Biochemist: The target is the 50S ribosome-binding protein YggL from Shewanella.

Target sequence: MKLDKVTTKKRRLRKKLFLGEFQQLGMRIHCQLSCRDLDLVEQLLNDLIDMMHEYKLLICVDAGTDELNALIWPGSSYSSISDTDKQLVLNWLEQRPEVNELNDLGTLDVHHDHF

Starting minibinder: PLRFPYIYGKRREKGDSAEILMEILRQILIVVKDPELRKAIAETMERVPRSDFYMYEDPEDHEEFRELVEVFRRHGYRVVYRDSEEYRRRREEQ

Folding the sequences together gives this model.
Amino acid sequence: MKLDKVTTKKRRLRKKLFLGEFQQLGMRIHCQLSCRDLDLVEQLLNDLIDMMHEYKLLICVDAGTDELNALIWPGSSYSSISDTDKQLVLNWLEQRPEVNELNDLGTLDVHHDHF
Amino acid sequence: PLRFPYIYGKRREKGDSAEILMEILRQILIVVKDPELRKAIAETMERVPRSDFYMYEDPEDHEEFRELVEVFRRHGYRVVYRDSEEYRRRREEQ
Repeated sequence: MKLDKVTTKKRRLRKKLFLGEFQQLGMRIHCQLSCRDLDLVEQLLNDLIDMMHEYKLLICVDAGTDELNALIWPGSSYSSISDTDKQLVLNWLEQRPEVNELNDLGTLDVHHDHF
Repeated sequence: PLRFPYIYGKRREKGDSAEILMEILRQILIVVKDPELRKAIAETMERVPRSDFYMYEDPEDHEEFRELVEVFRRHGYRVVYRDSEEYRRRREEQ
């Protein structure tokens, strides 16, 4: 059966390229911050990084005193961000006094989508 | 203002280091807003695909990445781009 052979070759390529069933989705976040200096931003980031470590999440973040932009996805290969993980991250950020406005910008394919 | 492009987690272990570097650069581009830095990231990405990087042990050892980090630092960024254990260790040393 040709289908099994084609599926096997396409599967290995799909896995290498994070396509189809191997797609990995992350969450994108924007926050308004009210930090008076970068030491407070660094304290927030240290705490956020600790939270990521606790829940086995990866993060790429750009933050200043006035705003934070982040992309968060699971540390497990080929896993997508779950609704449970999303709610944990959003709740954690909403409880921070530094966070004035929190925007969930939706999910994206960590490997292929563009902003 | 000072900013932190940071990627937390364990390094990807699969693929050549140029492919991993390209993923890192794309992820940074998703979060960075500064137009001059976005341009520098894009220019770095154009250079990476032209080179054979099989000799590098880590994506962060690429000269192209090191040059980009220096551009960020000249724009007032504190750049942290390793896993959380390295970041926490450096924080404690300061």

However plausible they seem, the structures and binding effects discussed here are computed, not measured.

The first mutant carries V32I in a binder loop. How does it fare?

Structural biologist: Val32 only grazes the target's Asp62. With isoleucine, predicted affinity is essentially unchanged, so the parent sequence stays. The longer side chain rests against Asp62, but a nonpolar contact with an acidic residue probably adds little.

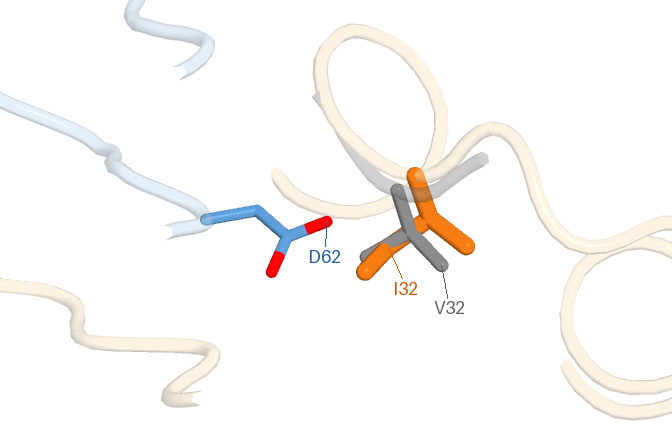
V32I beside target Asp62, with the old side chain in gray, the new one in orange and the target's residue in blue. Here and below, any dashes link polar atoms that lie close in one sampled model; only those that persist from model to model count as bonds in the text.

Biochemist: What about R26N, in the first helix?

Structural biologist: Arg26 lies against target His111 and His112 and hydrogen-bonds to the His111 backbone. The mutant performs about the same in silico and is not kept. Asn26 just brushes target Phe115, while binder Ile30 gains contact with target His114. The arginine's contacts appear dispensable.

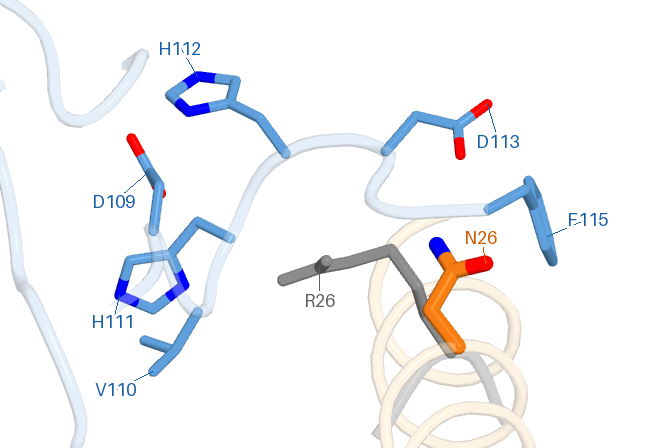
R26N with target Asp109 through Asp113 and Phe115.

Biochemist: And I7Y, in the first strand?

Structural biologist: Ile7 makes only slight contact with target Ile59 and Cys60. Predicted affinity is far lower with tyrosine, and the mutant cannot be placed reliably on the target. The ring may disturb the strand's fit, though such light contacts don't establish that.

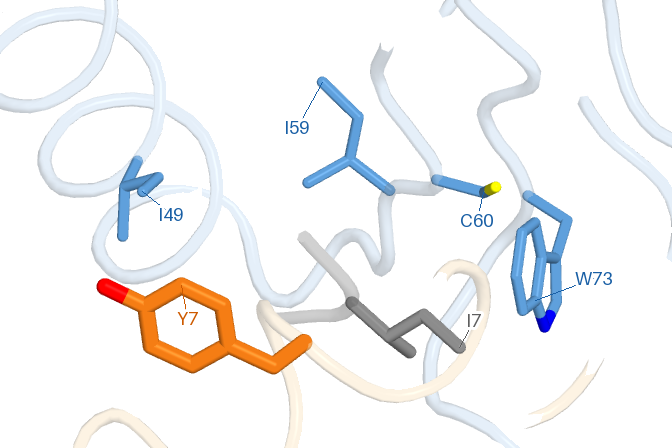
I7Y with target Ile49, Ile59, Cys60 and Trp73.

Biochemist: What does R91N do in the fourth helix?

Structural biologist: Arg91 leans on target Asn46. Predicted affinity hardly moves, and the parent sequence stands. Asn91 has no lasting contact with the target, which suggests that touching Asn46 here matters little.

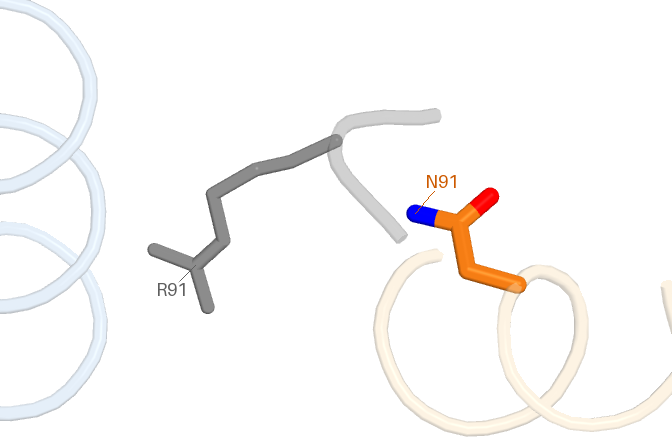
R91N, with the old binder superimposed on the new pose and no target residue near enough to draw.

Biochemist: Back in the first strand, how does P5K compare?

Structural biologist: Pro5 skims target Val61. This mutant roughly matches the parent sequence in silico and is set aside. Lys5 also only skims Val61, so its charge seems to find no partner. Binder Arg26 loses its hold on target His111, at no apparent cost.

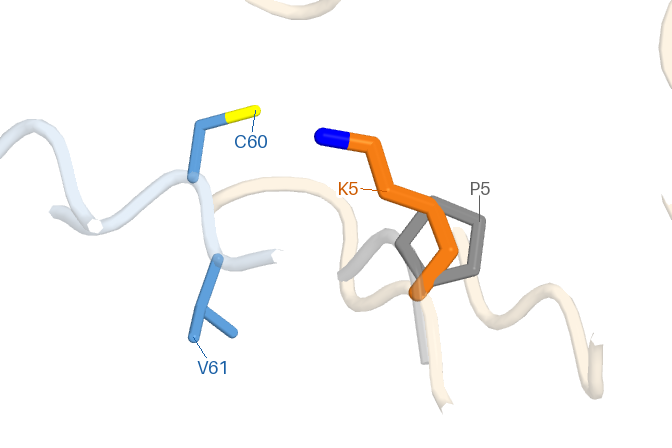
P5K with target Cys60 and Val61.

Biochemist: What happens with R78N, in the second strand?

Structural biologist: Arg78 forms a salt bridge with target Glu42. The mutant underperforms badly in silico, and its binding mode is uncertain. Asparagine is short and neutral, so losing arginine's reach and charge is a plausible cause.

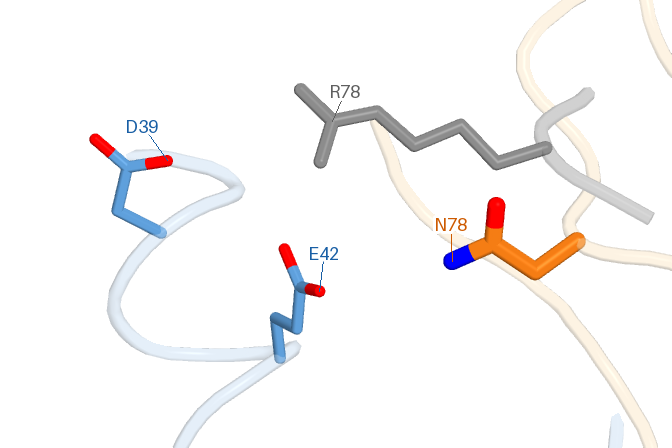
R78N superimposed on the parent's pose, with target Asp39 and Glu42.

Biochemist: And V32A?

Structural biologist: That is the loop valine at the edge of target Asp62. Predicted affinity is much lower with alanine, and no dependable pose emerges. Since isoleucine is tolerated, the loop may need a bulky, branched side chain to keep its shape.

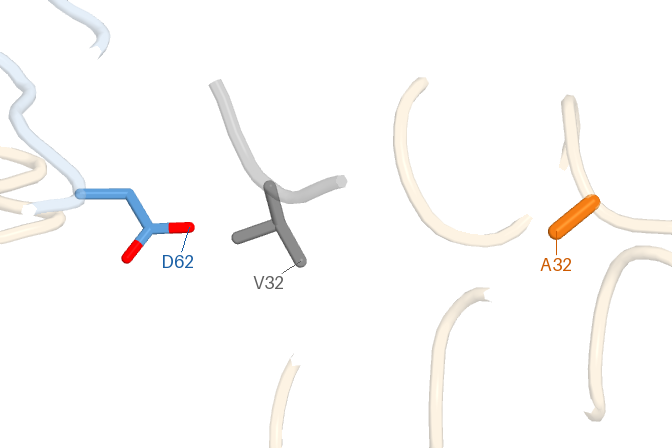
V32A superimposed on the parent's pose, with target Asp62.

Biochemist: How about L2F, near the binder's amino terminus?

Structural biologist: Leu2 sits against Leu38 in a target helix. Predicted affinity is about level, so leucine stays. Phe2 meets Leu38 too, and either hydrophobic side chain seems adequate. Elsewhere, binder Arg12 reaches target Phe18, binder Arg38 hydrogen-bonds to the backbone of target Phe115, and binder Arg26 loses its packing against target His111.

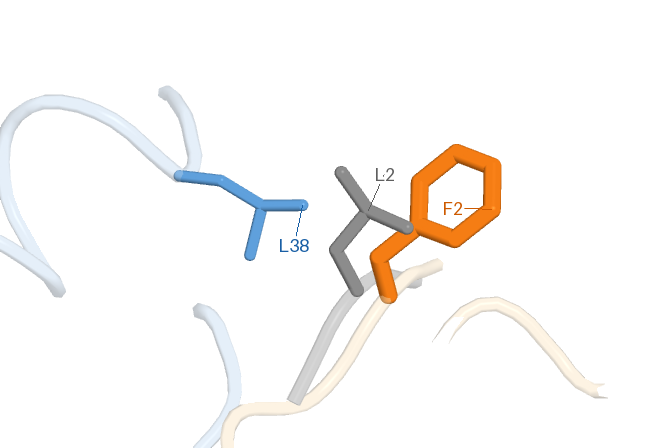
L2F with target Leu38.

Biochemist: What does Y8L do in the first strand?

Structural biologist: Tyr8 lies against target Ile59, and their backbones are hydrogen-bonded. There is little difference in silico, and tyrosine is retained. Leu8 makes only glancing contact with target Ile59 and Cys60, without that backbone bond, and binder Arg26 eases off target His111. The contacts don't explain why these losses are tolerated.

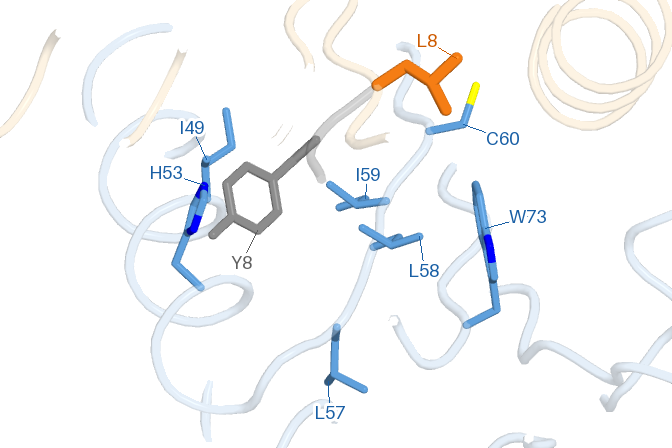
Y8L with target Ile49, His53, Leu57 through Cys60 and Trp73.

Biochemist: And S84K, in the fourth helix?

Structural biologist: Ser84 is just within reach of target His53. With lysine, predicted affinity is lower, and the modelled complex is too uncertain to read. A long, charged side chain might be hard to accommodate beside the target's helix.

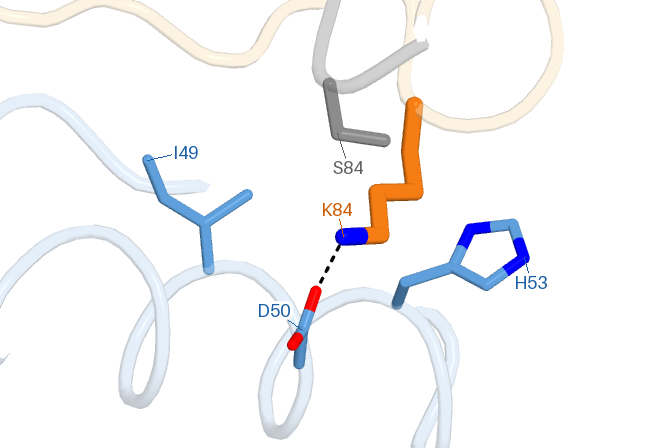
S84K with target Ile49, Asp50 and His53.

Biochemist: What about R78E?

Structural biologist: This replaces the arginine paired with target Glu42. The mutant underperforms in silico and has no well-defined placement. Glutamate could repel target Glu42 and Asp39, but neutral asparagine fares worse still, so charge is unlikely to be the whole explanation.

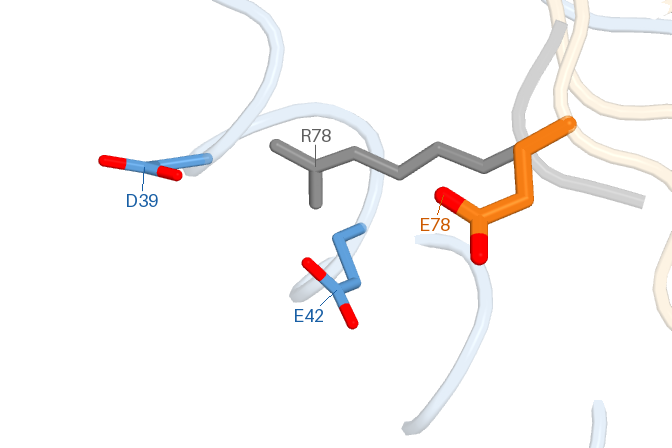
R78E with target Asp39 and Glu42.

Biochemist: How does Y6L fare in the first strand?

Structural biologist: Tyr6 nestles against target Ile49, Ile59 and Val61, with a backbone hydrogen bond to Val61. The mutant outperforms in silico and becomes the parent sequence. Leu6 itself only brushes target Val61 and Asp62, and the backbone bond to Val61 now comes from binder Ile7. Binder Lys33 also meets target Asn69, and binder Tyr77 hydrogen-bonds to target Asp62. The smaller side chain probably lets the strand settle differently, with the benefit arising at other positions.

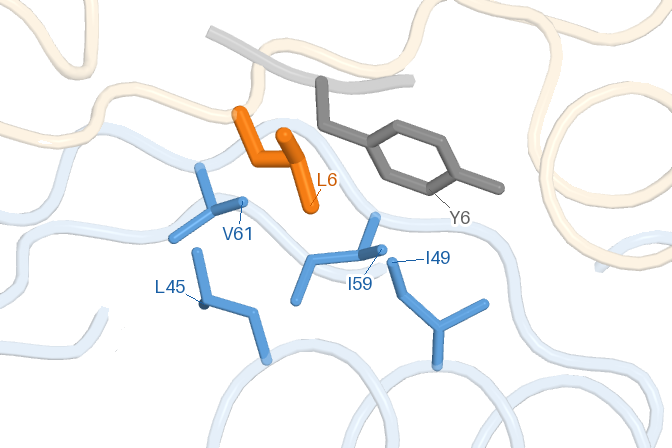
Y6L with target Leu45, Ile49, Ile59 and Val61.

Biochemist: With Y6L carried forward, what does R78L do?

Structural biologist: In this parent sequence, Arg78 rests against target Leu38. Predicted affinity is far lower for the mutant. Leu78 keeps no stable target contact, although binder Arg12, Glu23 and Gln27 gain contacts with target Phe18, His111 and Val110, respectively. Hydrophobicity apparently cannot replace arginine's length and charged tip.

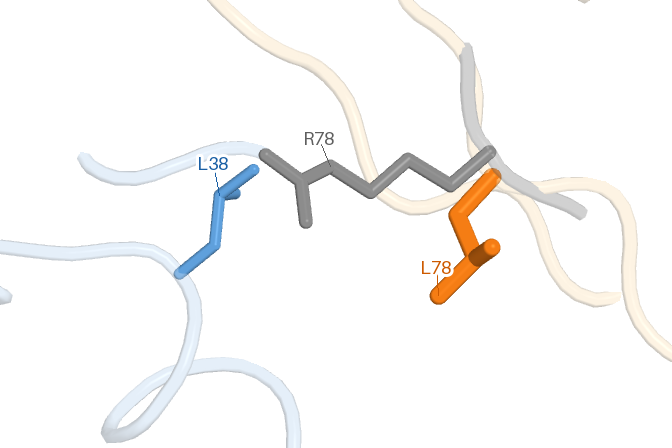
R78L with target Leu38.

Biochemist: And R78Y?

Structural biologist: The starting point is again arginine against target Leu38. Tyrosine underperforms in silico. It makes no persistent target contact, binder Phe4 shifts from target Val41 and Glu42 toward Ala63 and Gly64, and binder Arg3 loses a salt bridge to target Asp66. Arg78 may therefore help position the start of the first strand.

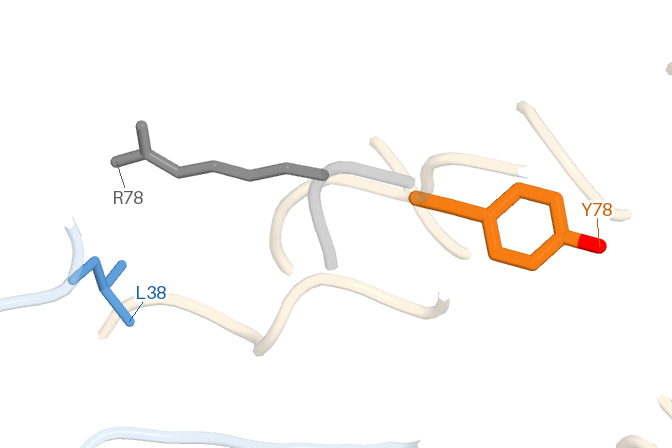
R78Y with target Leu38.

Biochemist: What happens with I7E?

Structural biologist: Ile7 now lies against target Val61, paired backbone to backbone. The substitution leaves predicted affinity much lower, with no trustworthy pose. Taken with the tyrosine result, this suggests a need for a compact hydrophobic residue, and isoleucine's branching suits a strand.

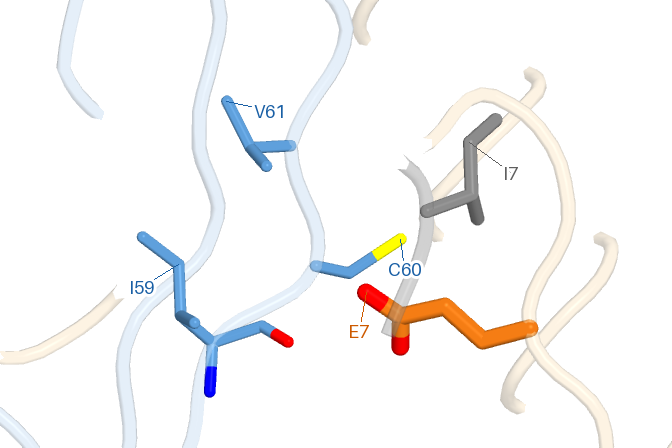
I7E superimposed on the parent's pose, with target Ile59, Cys60 and Val61.

Biochemist: How does R26K compare?

Structural biologist: Here Arg26 contacts target His112. The result in silico is about even, so arginine remains. Lys26 scarcely reaches target His111, and binder Arg91 loses a hydrogen bond to the backbone of target Asn46. As with asparagine, position 26 seems permissive.

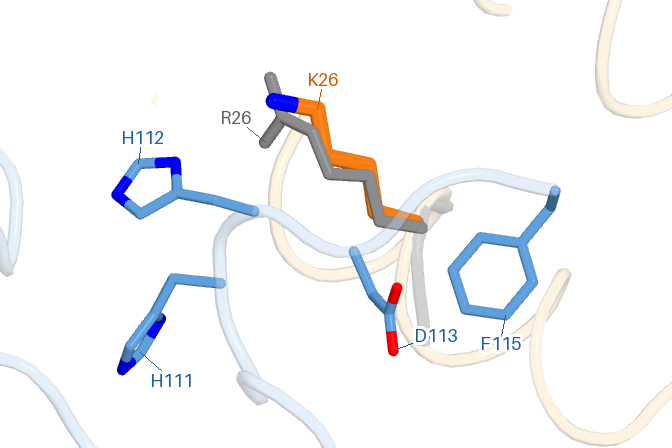
R26K with target His111, His112, Asp113 and Phe115.

Biochemist: And P5L?

Structural biologist: Pro5 lightly touches target Val61, Asp62 and Ala63. Predicted affinity is far higher with leucine, and the substitution is kept. Leu5 only grazes target Cys60 and Val61, but its neighbours gain packing: binder Arg3 against target Ala63, Leu6 against target Ile49, and Tyr8 against target Met52. Meanwhile, binder Ile7 loses its backbone bond to target Val61, Arg78 leaves target Leu38, and Tyr87 loses its hydrogen bond to target Asn46.

Proline constrains the backbone and lacks an amide hydrogen, so replacing it may let the strand lie better along the target. Lysine brings no gain in the Tyr6 background, however, so leucine's hydrophobic character, its combination with Leu6, or both probably matter.

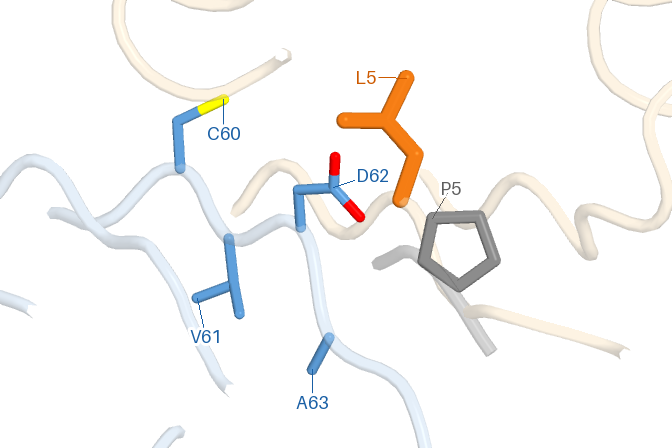
P5L with target Cys60, Val61, Asp62 and Ala63.

Biochemist: Which design is best overall?

Structural biologist: The one carrying Y6L and P5L, which far outperforms the starting design in silico and has a confidently predicted interface.

Final sequence: PLRFLLIYGKRREKGDSAEILMEILRQILIVVKDPELRKAIAETMERVPRSDFYMYEDPEDHEEFRELVEVFRRHGYRVVYRDSEEYRRRREEQ

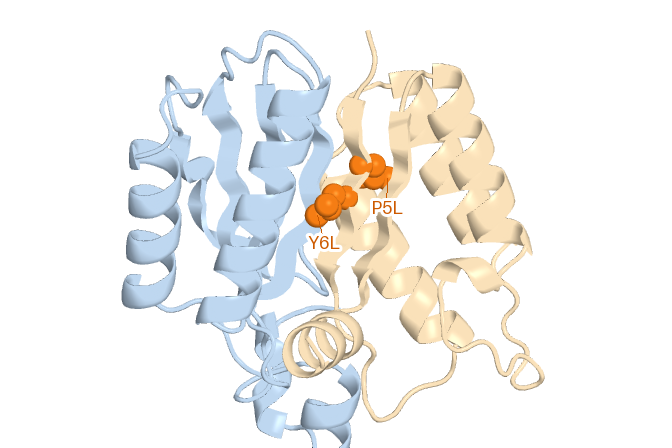
The whole final complex, with the target in pale blue, the binder in pale orange and the substituted Leu5 and Leu6 side chains as orange spheres.

Biochemist: So what does this target want from a binder?

Structural biologist: The predictions favor a strand paired along the target's own, with binder Phe4, Leu6 and Tyr8 making backbone hydrogen bonds to target Ala63, Val61 and Ile59. Their largely hydrophobic side chains, together with Leu2, cover the target helix at Leu38, Val41, Leu45, Ile49 and Met52. Of the residues tried, leucine is favored at binder positions 5 and 6 and isoleucine at 7.

From the binder's first helix, Gln27 meets target Cys60, Leu71 and Trp73, while nonpolar Ile30 and Val31 gather around target Leu71. Binder arginines complement the acidic surface: Arg3 pairs with target Asp62, Asp66 and Glu67, Arg78 with target Glu42, and Arg91 with target Asp50. The case for arginine is strongest at 78, where every replacement tried lowers predicted affinity. Binder positions 2, 8, 26 and 91 tolerate the substitutions tried in earlier parent sequences, while 3, 4, 27, 30 and 31 are judged from contacts alone.

The predictions disfavor replacing binder Arg78, putting tyrosine or glutamate at 7, trimming the branched side chain at 32 to alanine, and placing lysine at 84. They also argue against dismissing a residue because it makes little contact, since some of the largest predicted changes come from positions that hardly touch the target.